# Designing a nanobody against an Actinocatenispora HTH gntR-type domain-containing protein

Target sequence: MSIDPDAPEYAWQQLAALIEDRIAGGKYTRRLPSESSFSQEFGLARNTVRRAMEDLRERGLVVTIPQRGTFVKRDN

Starting nanobody, numbered sequentially along the chain: QVQLVESGGGLVQAGGSLRLSCAASGFTISNKWIYWYRQAPGKEREWVAAILTLTGRTEYADSVKGRFTISRDNAKNTVYLQMNSLKPEDTAVYYCYVLFRGRYWGQGTQVTVSA

In silico complex, binder last:
């Protein structure tokens, strides 16, 4: 799955789904790249990346520790 | 195989109600955004409502707020759209939609609201 700027979905929805897939596939096992790293990788505005991260936190897939970063939330 | 199947459409008089169902198979809905869209003849497909199935958080298009209610039953792997106070301009094919490792649309269910 990739980010498609011409798709009807918002970019944050696509990014959230992509990160979820990367977590499930084992690309991210503990610390995620920063919001700025995602912004740079995908050419997305910081607010777009932030919205995707909010979705992932709300769904319990990641946890953000202030001043430490965002981490994959372990099930057990 | 991811599949969405809508049902519950029909012909109803203005002011009436219908309840649509979206049965999912090939994945669990339990932690997903699930959407309803609609498409009237000659118009672009438009978003209607969304639900985050984990928490029950909902969002609605302005044109349907207060009249439509999206809900889910995670145990039945099903999402619903309760449509009240229906208007002729609600006439459309209604589609269920998920973005989960790809884009998946249901086949749609026709809703026709007569004056």
């Amino acid at each position: 799955m990739s980010i498609d700027p011409d798709a009807p979905e918002y970019a944050w929805q696509q990014l959230a789904a992509l990160i979820e897939d990367r977590i499930a596939g084992g690309k991210y096992t503990r610390r995620l790249p920063s919001e700025s790293s995602f912004s740079q990788e995908f050419g997305l505005a910081r607010n777009t990346v932030r919205r995707a991260m909010e979705d992932l936190r709300e769904r319990g897939l990641v946890v953000t520790i202030p001043q430490r970063g965002t981490f994959v939330k372990r099930d057990n | 195989q991811v599949q969405l199947v809508e049902s519950g459409g029909g012909l109803v008089q203005a002011g009436g109600s219908l309840r649509l169902s979206c049965a999912a198979s090939g994945f669990t809905i339990s932690n997903k955004w699930i959407y309803w869209y609609r498409q009237a003849p000659g118009k672009e497909r438009e978003w209607v409502a969304a639900i985050l199935t984990l928490t029950g958080r909902t969002e609605y298009a302005d044109s349907v707020k207060g009249r439509f209610t999206i809900s889910r039953d995670n145990a039945k792997n099903t999402v619903y759209l309760q449509m009240n106070s229906l208007k002729p301009e609600d006439t459309a094919v209604y589609y269920c939609y998920v973005l989960f490792r790809g884009r998946y649309w249901g086949q749609g269910t026709q809703v026709t609201v007569s004056a």

All structures and binding outcomes here are computed predictions rather than measurements.

## Design 1: R to D at position 57

Would the binder bind better or worse after changing R to D at position 57, in CDR2?

Prediction: Worse, apparently. Neither version has a reliable placement on the target, so contacts cannot explain why. The starting sequence remains the parent, the best design so far and the basis for the next change.

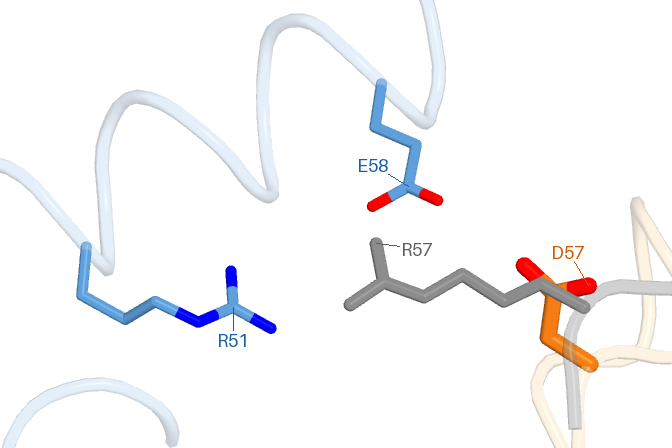
R to D at position 57, with the old side chain gray, the new one orange, and target R51 and E58 blue. Throughout, dashed lines are the polar contacts of just the one model drawn; the text follows the consensus of the predictions, so the two can differ.

## Design 2: Y to P at position 97

Would you expect Y to P at position 97, in CDR3, to help this binder engage the target?

Prediction: No, it should hinder engagement. The binding geometry is still uncertain, though proline may distort the strand leading into the loop. The parent stays.

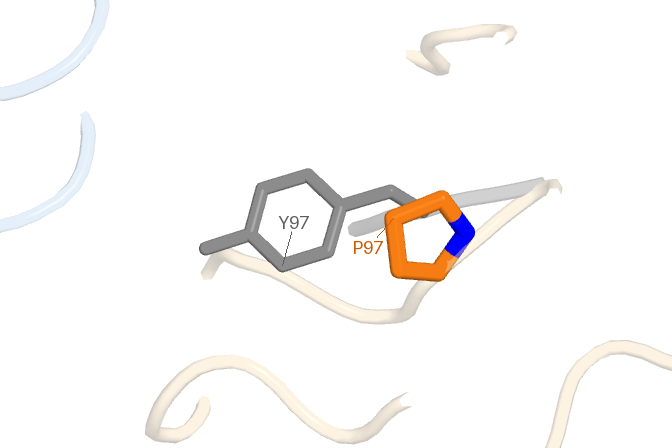
Y to P at position 97, with the old binder laid onto the new pose.

## Design 3: K to Q at position 32

How is the thermodynamic favourability of binding affected by K to Q at position 32, in CDR1?

Prediction: It goes up. The binder now takes a defined position, with Q32 hydrogen bonding to E20 on a target helix. Glutamine may suit this spot because it offers a polar contact without a positive charge near target R59. This becomes the parent.

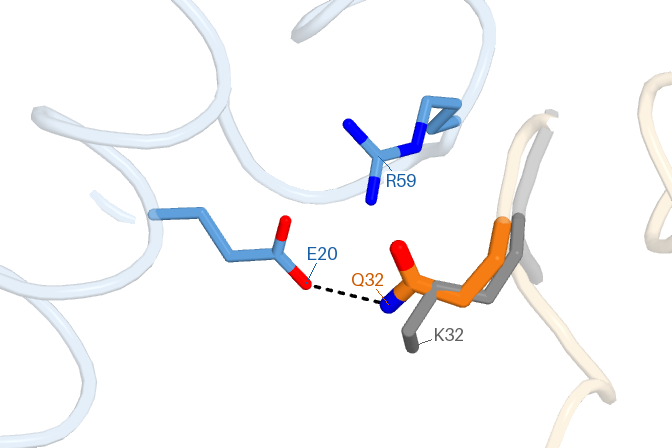
K to Q at position 32, with target E20 and R59.

## Design 4: L to I at position 54

Would the binder bind better or worse after L to I at position 54, in CDR2?

Prediction: Neither, it should be similar. L54 rests against target R59, whereas isoleucine only grazes it. That looser fit seems to cost little here, and the parent keeps leucine.

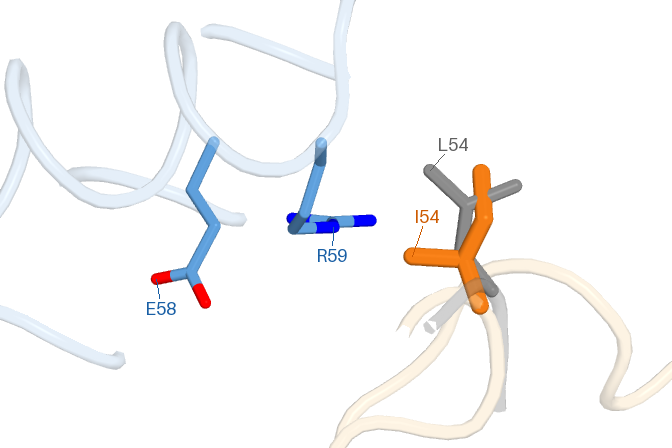
L to I at position 54, with target E58 and R59.

## Design 5: Y to L at position 97

Would you expect Y to L at position 97 to help engagement?

Prediction: Yes, it should help. Leucine gives up tyrosine's hydrogen bond to target E9 but still lies against that loop residue. Binder Y37 gains a hydrogen bond to the target's P8 backbone, and binder L99 meets target Q13. Meanwhile, binder N31 loses a hydrogen bond to target R59, and binder R103 leaves target A7. The smaller side chain may let its neighbours settle more favourably. The change is carried forward.

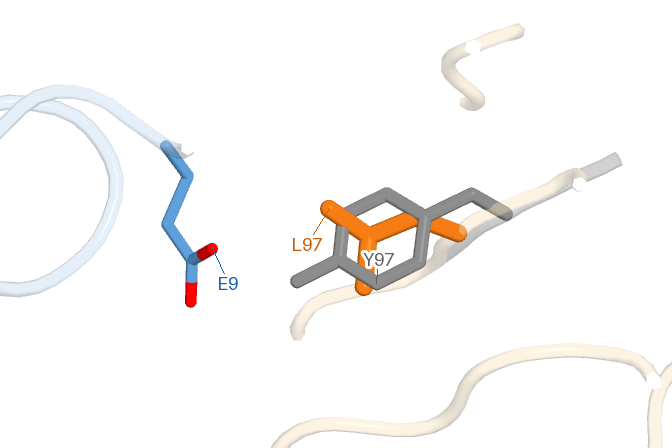
Y to L at position 97, with target E9.

## Design 6: T to L at position 55, R to N at position 103

How is the favourability of binding affected by T to L at position 55 (CDR2) with R to N at position 103 (CDR3)?

Prediction: It goes down sharply, and the binder can no longer be placed reliably. In the parent, T55 only brushes target E58, while R103 lies against target E9, forms a salt bridge with it and hydrogen bonds to target Q14. Short, neutral asparagine cannot keep that bridge, a plausible cause, although neither change is tested alone. Both are dropped.

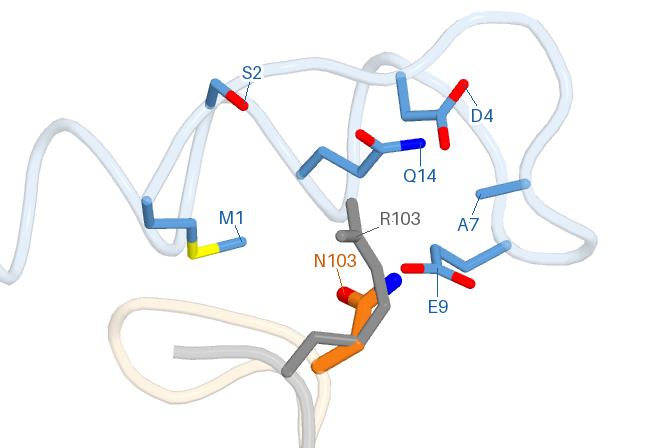
R to N at position 103, laid onto the parent's pose, with target residues including S2, E9 and Q14.

## Design 7: R to T at position 57, G to S at position 102

Would binding be better or worse after R to T at position 57 with G to S at position 102?

Prediction: Much worse, with no dependable binding geometry. The parent's R57 forms a salt bridge with target E58, despite the nearby positive charge of target R51. G102, in CDR3, skims target M1. Losing the bridge, glycine's flexibility or both could be responsible. The parent stays.

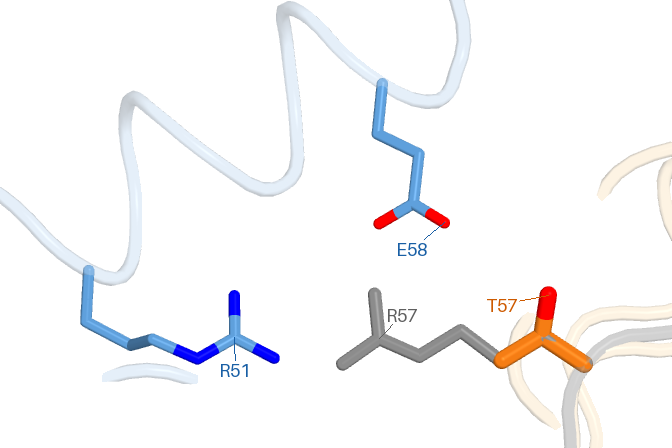
R to T at position 57, laid onto the parent's pose, with target R51 and E58.

## Design 8: Y to N at position 35, F to Y at position 100

Would you expect Y to N at position 35 (CDR1) with F to Y at position 100 (CDR3) to help engagement?

Prediction: Yes, it should help greatly. N35 keeps the hydrogen bond to target Q13 without pressing a ring against it, and Y100 sits against target E20, which F100 hardly reached. Binder W33 and W47 now pack against target W12 and Y10 respectively, and binder E59 gains a salt bridge to target R51. Less bulk at position 35 may let the surfaces close together, but this pair alone cannot assign credit. Both changes enter the parent.

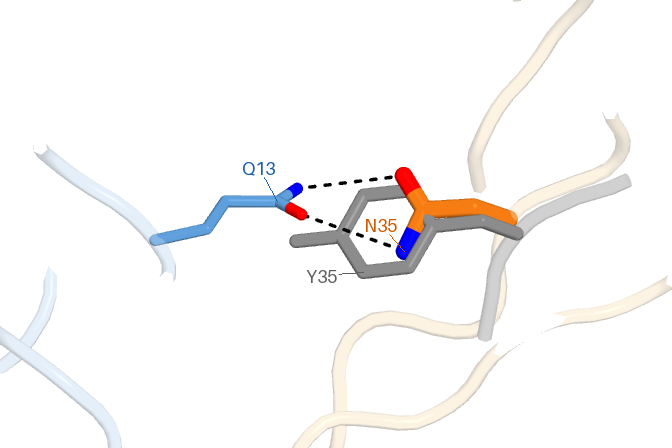
Y to N at position 35, with target Q13.

## Design 9: Q to K at position 32

How is the favourability of binding affected by Q to K at position 32?

Prediction: It goes down. Lysine turns the hydrogen bond with target E20 into a salt bridge, but brings positive charge close to target R59, and binder Y100 loses its packing against E20. Those costs appear to outweigh the new bridge. Q32 stays.

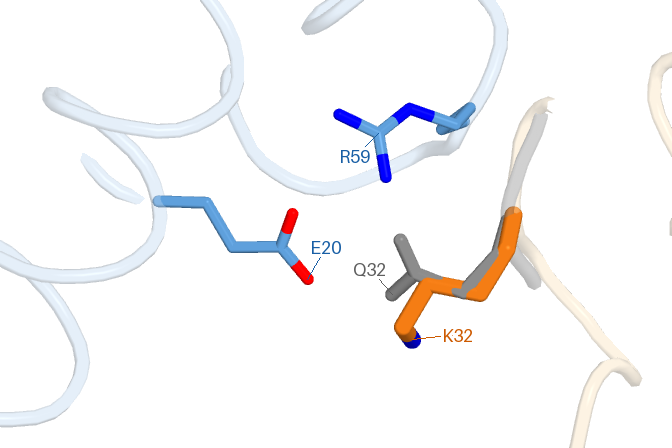
Q to K at position 32, with target E20 and R59.

## Design 10: W to V at position 33

Would the binder bind better or worse after W to V at position 33, in CDR1?

Prediction: Much worse, and its placement becomes uncertain. Tryptophan both packs against target W12 and hydrogen bonds to target D55. Valine has neither the broad ring nor its NH donor, which probably explains the loss. W33 stays.

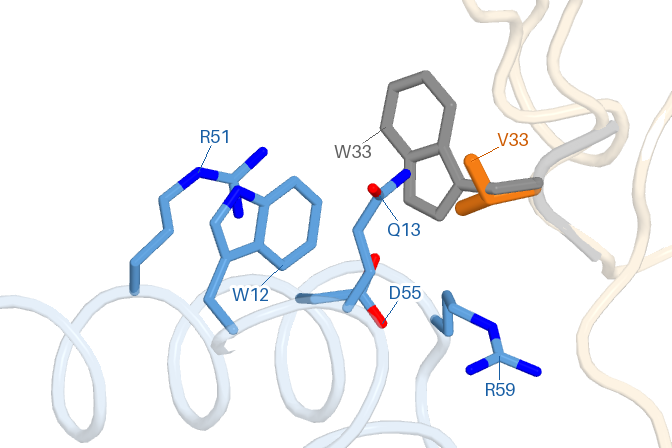
W to V at position 33, with target residues including W12 and D55.

## Design 11: L to F at position 52

Would you expect L to F at position 52, in CDR2, to help engagement?

Prediction: No, it should hinder engagement severely. L52 nestles against target E58 and R59, while the variant finds no convincing fit. A larger, rigid ring may crowd this part of the helix. The parent keeps leucine.

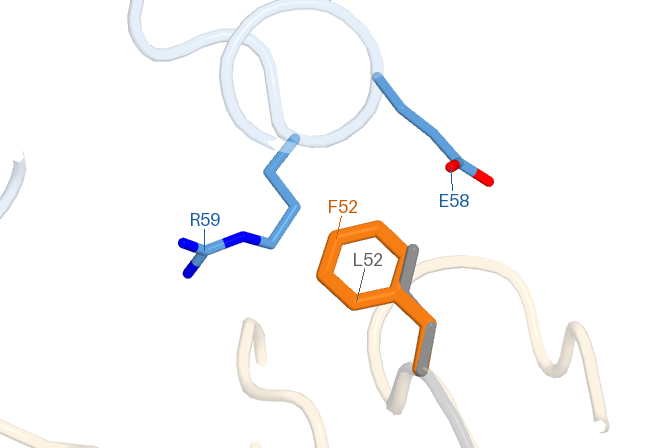
L to F at position 52, laid onto the parent's pose, with target E58 and R59.

## Design 12: L to I at positions 54 and 97

How is the favourability of binding affected by L to I at both positions 54 and 97?

Prediction: It falls steeply. Position 54 loses its hold on target R59, although I97 still meets target E9. Binder W47 and Y100 lose their packing against target Y10 and E20, and binder R103 loses a hydrogen bond to the target's S2 backbone. Isoleucine branches closer to the backbone and may shift the whole fit. The position 54 change was tolerated alone, but in an earlier parent, so position 97 is only a suspect. Neither change is kept.

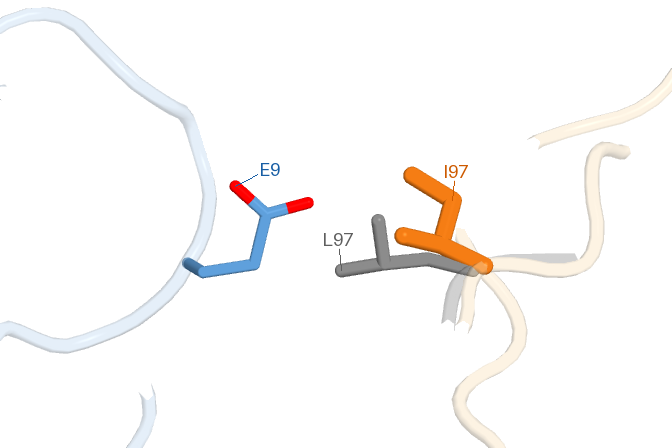
L to I at position 97, with target E9.

## Design 13: L to I at position 97, Y to D at position 100

Would binding be better or worse after L to I at position 97 with Y to D at position 100?

Prediction: Much worse, with no well-defined complex. The parent's L97 and Y100 lie against target E9 and E20 respectively. Aspartate could repel E20 and isoleucine could fit poorly, but their effects cannot be separated. The parent stays.

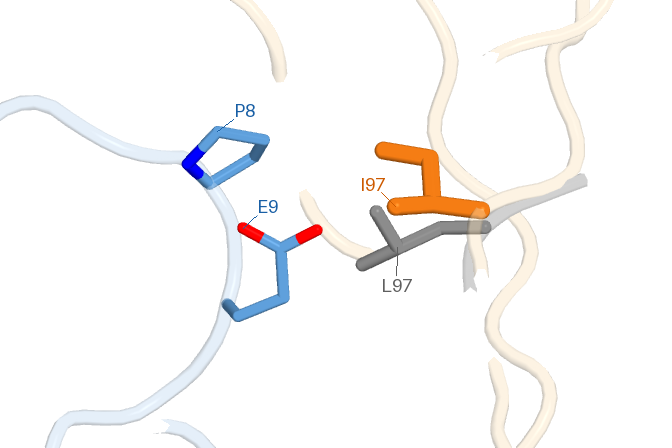
L to I at position 97, with target P8 and E9.

## Design 14: Y to F at position 100

Would you expect Y to F at position 100 to help engagement?

Prediction: No, engagement seems unaffected. Either ring rests against target E20, so the hydroxyl looks dispensable. This points to N35 as the main source of the gain in design 8. The parent keeps Y100.

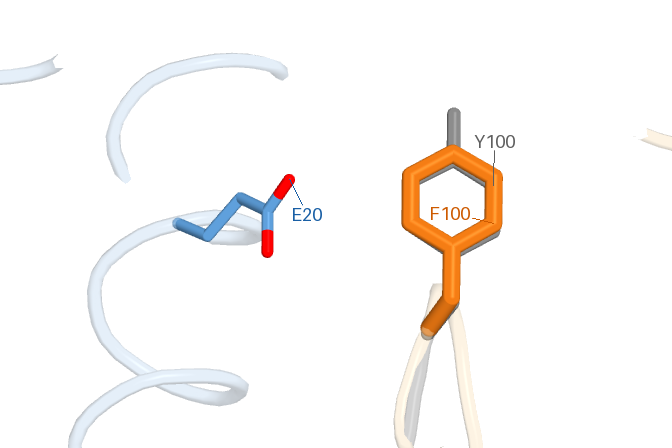
Y to F at position 100, with target E20.

## Design 15: R to H at position 101

How is the favourability of binding affected by R to H at position 101, in CDR3?

Prediction: It goes down. Arginine only brushes target D21 and A24, whereas histidine hydrogen bonds to D21, and binder L99 gains contact with target A17. However, Q32's hydrogen bond and Y100's packing with target E20 both disappear, seemingly a poor trade. R101 stays.

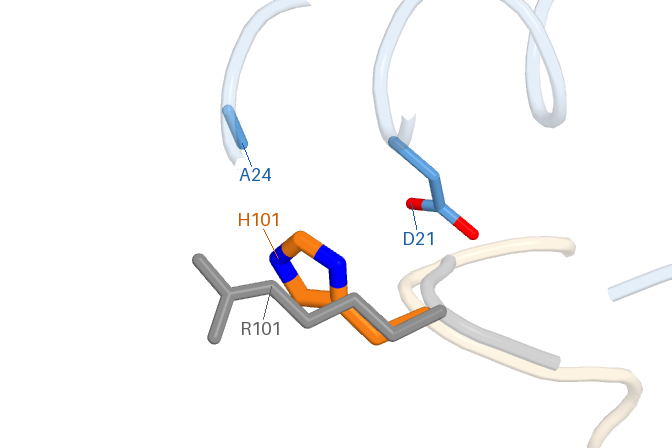
R to H at position 101, with target D21 and A24.

## Design 16: N to D at position 31, L to M at position 99

Would binding be better or worse after N to D at position 31 (CDR1) with L to M at position 99 (CDR3)?

Prediction: Much worse, and the binder's position becomes unclear. N31 lies against target R59, with hydrogen bonds involving both backbones, while L99 fits among target E9, Q13 and Q14. A new charge or a longer, more flexible chain might disturb these fits, but the contacts do not settle the cause. Both changes are dropped.

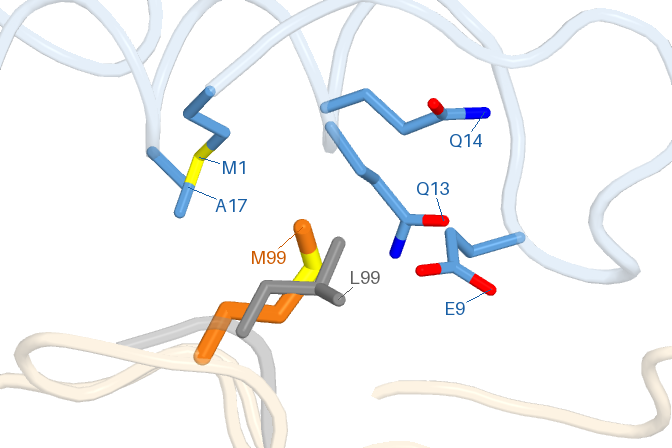
L to M at position 99, with target residues including E9, Q13 and Q14.

## What this target wants from a binder

Design 8 is the best overall and is predicted to bind far better than the start. It carries K to Q at position 32, Y to N at position 35, Y to L at position 97 and F to Y at position 100.

Final sequence: QVQLVESGGGLVQAGGSLRLSCAASGFTISNQWINWYRQAPGKEREWVAAILTLTGRTEYADSVKGRFTISRDNAKNTVYLQMNSLKPEDTAVYYCLVLYRGRYWGQGTQVTVSA

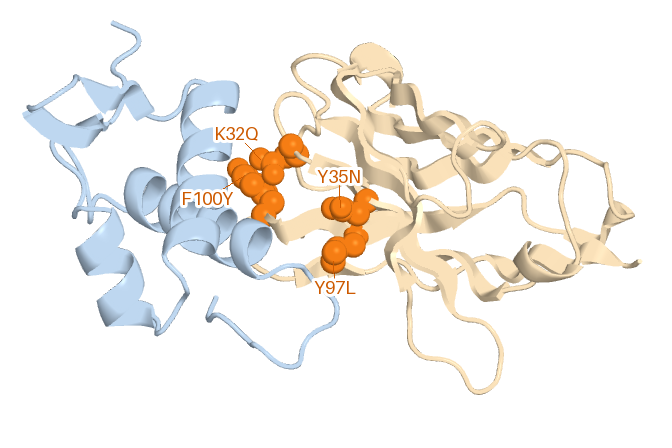
The final complex, with the target pale blue, the binder pale orange and side chains that differ from the start as orange spheres.

Against the target's helices, the predictions favour neutral amides at binder positions 31, 32 and 35, facing R59, E20 and Q13 respectively. They also favour tryptophan at 33 for target W12 and D55, and either Y or F at 100 against E20. Leucines at 52 and 54 cover target R59, while binder R57 and E59 pair with target E58 and R51.

Around the target's P8–Y10 loop and nearby Q14, the predictions favour leucines at 97 and 99 and arginine at 103, supported by the framework aromatics Y37, W47 and W105.

They argue against positive charge at 32, a small side chain at 33, bulky rings at 35, 52 or 97, and histidine at 101. Isoleucine at 97 is doubtful, though seen only alongside other changes. Overall, they favour preserving the fit across the interface over adding one salt bridge or hydrogen bond at its expense.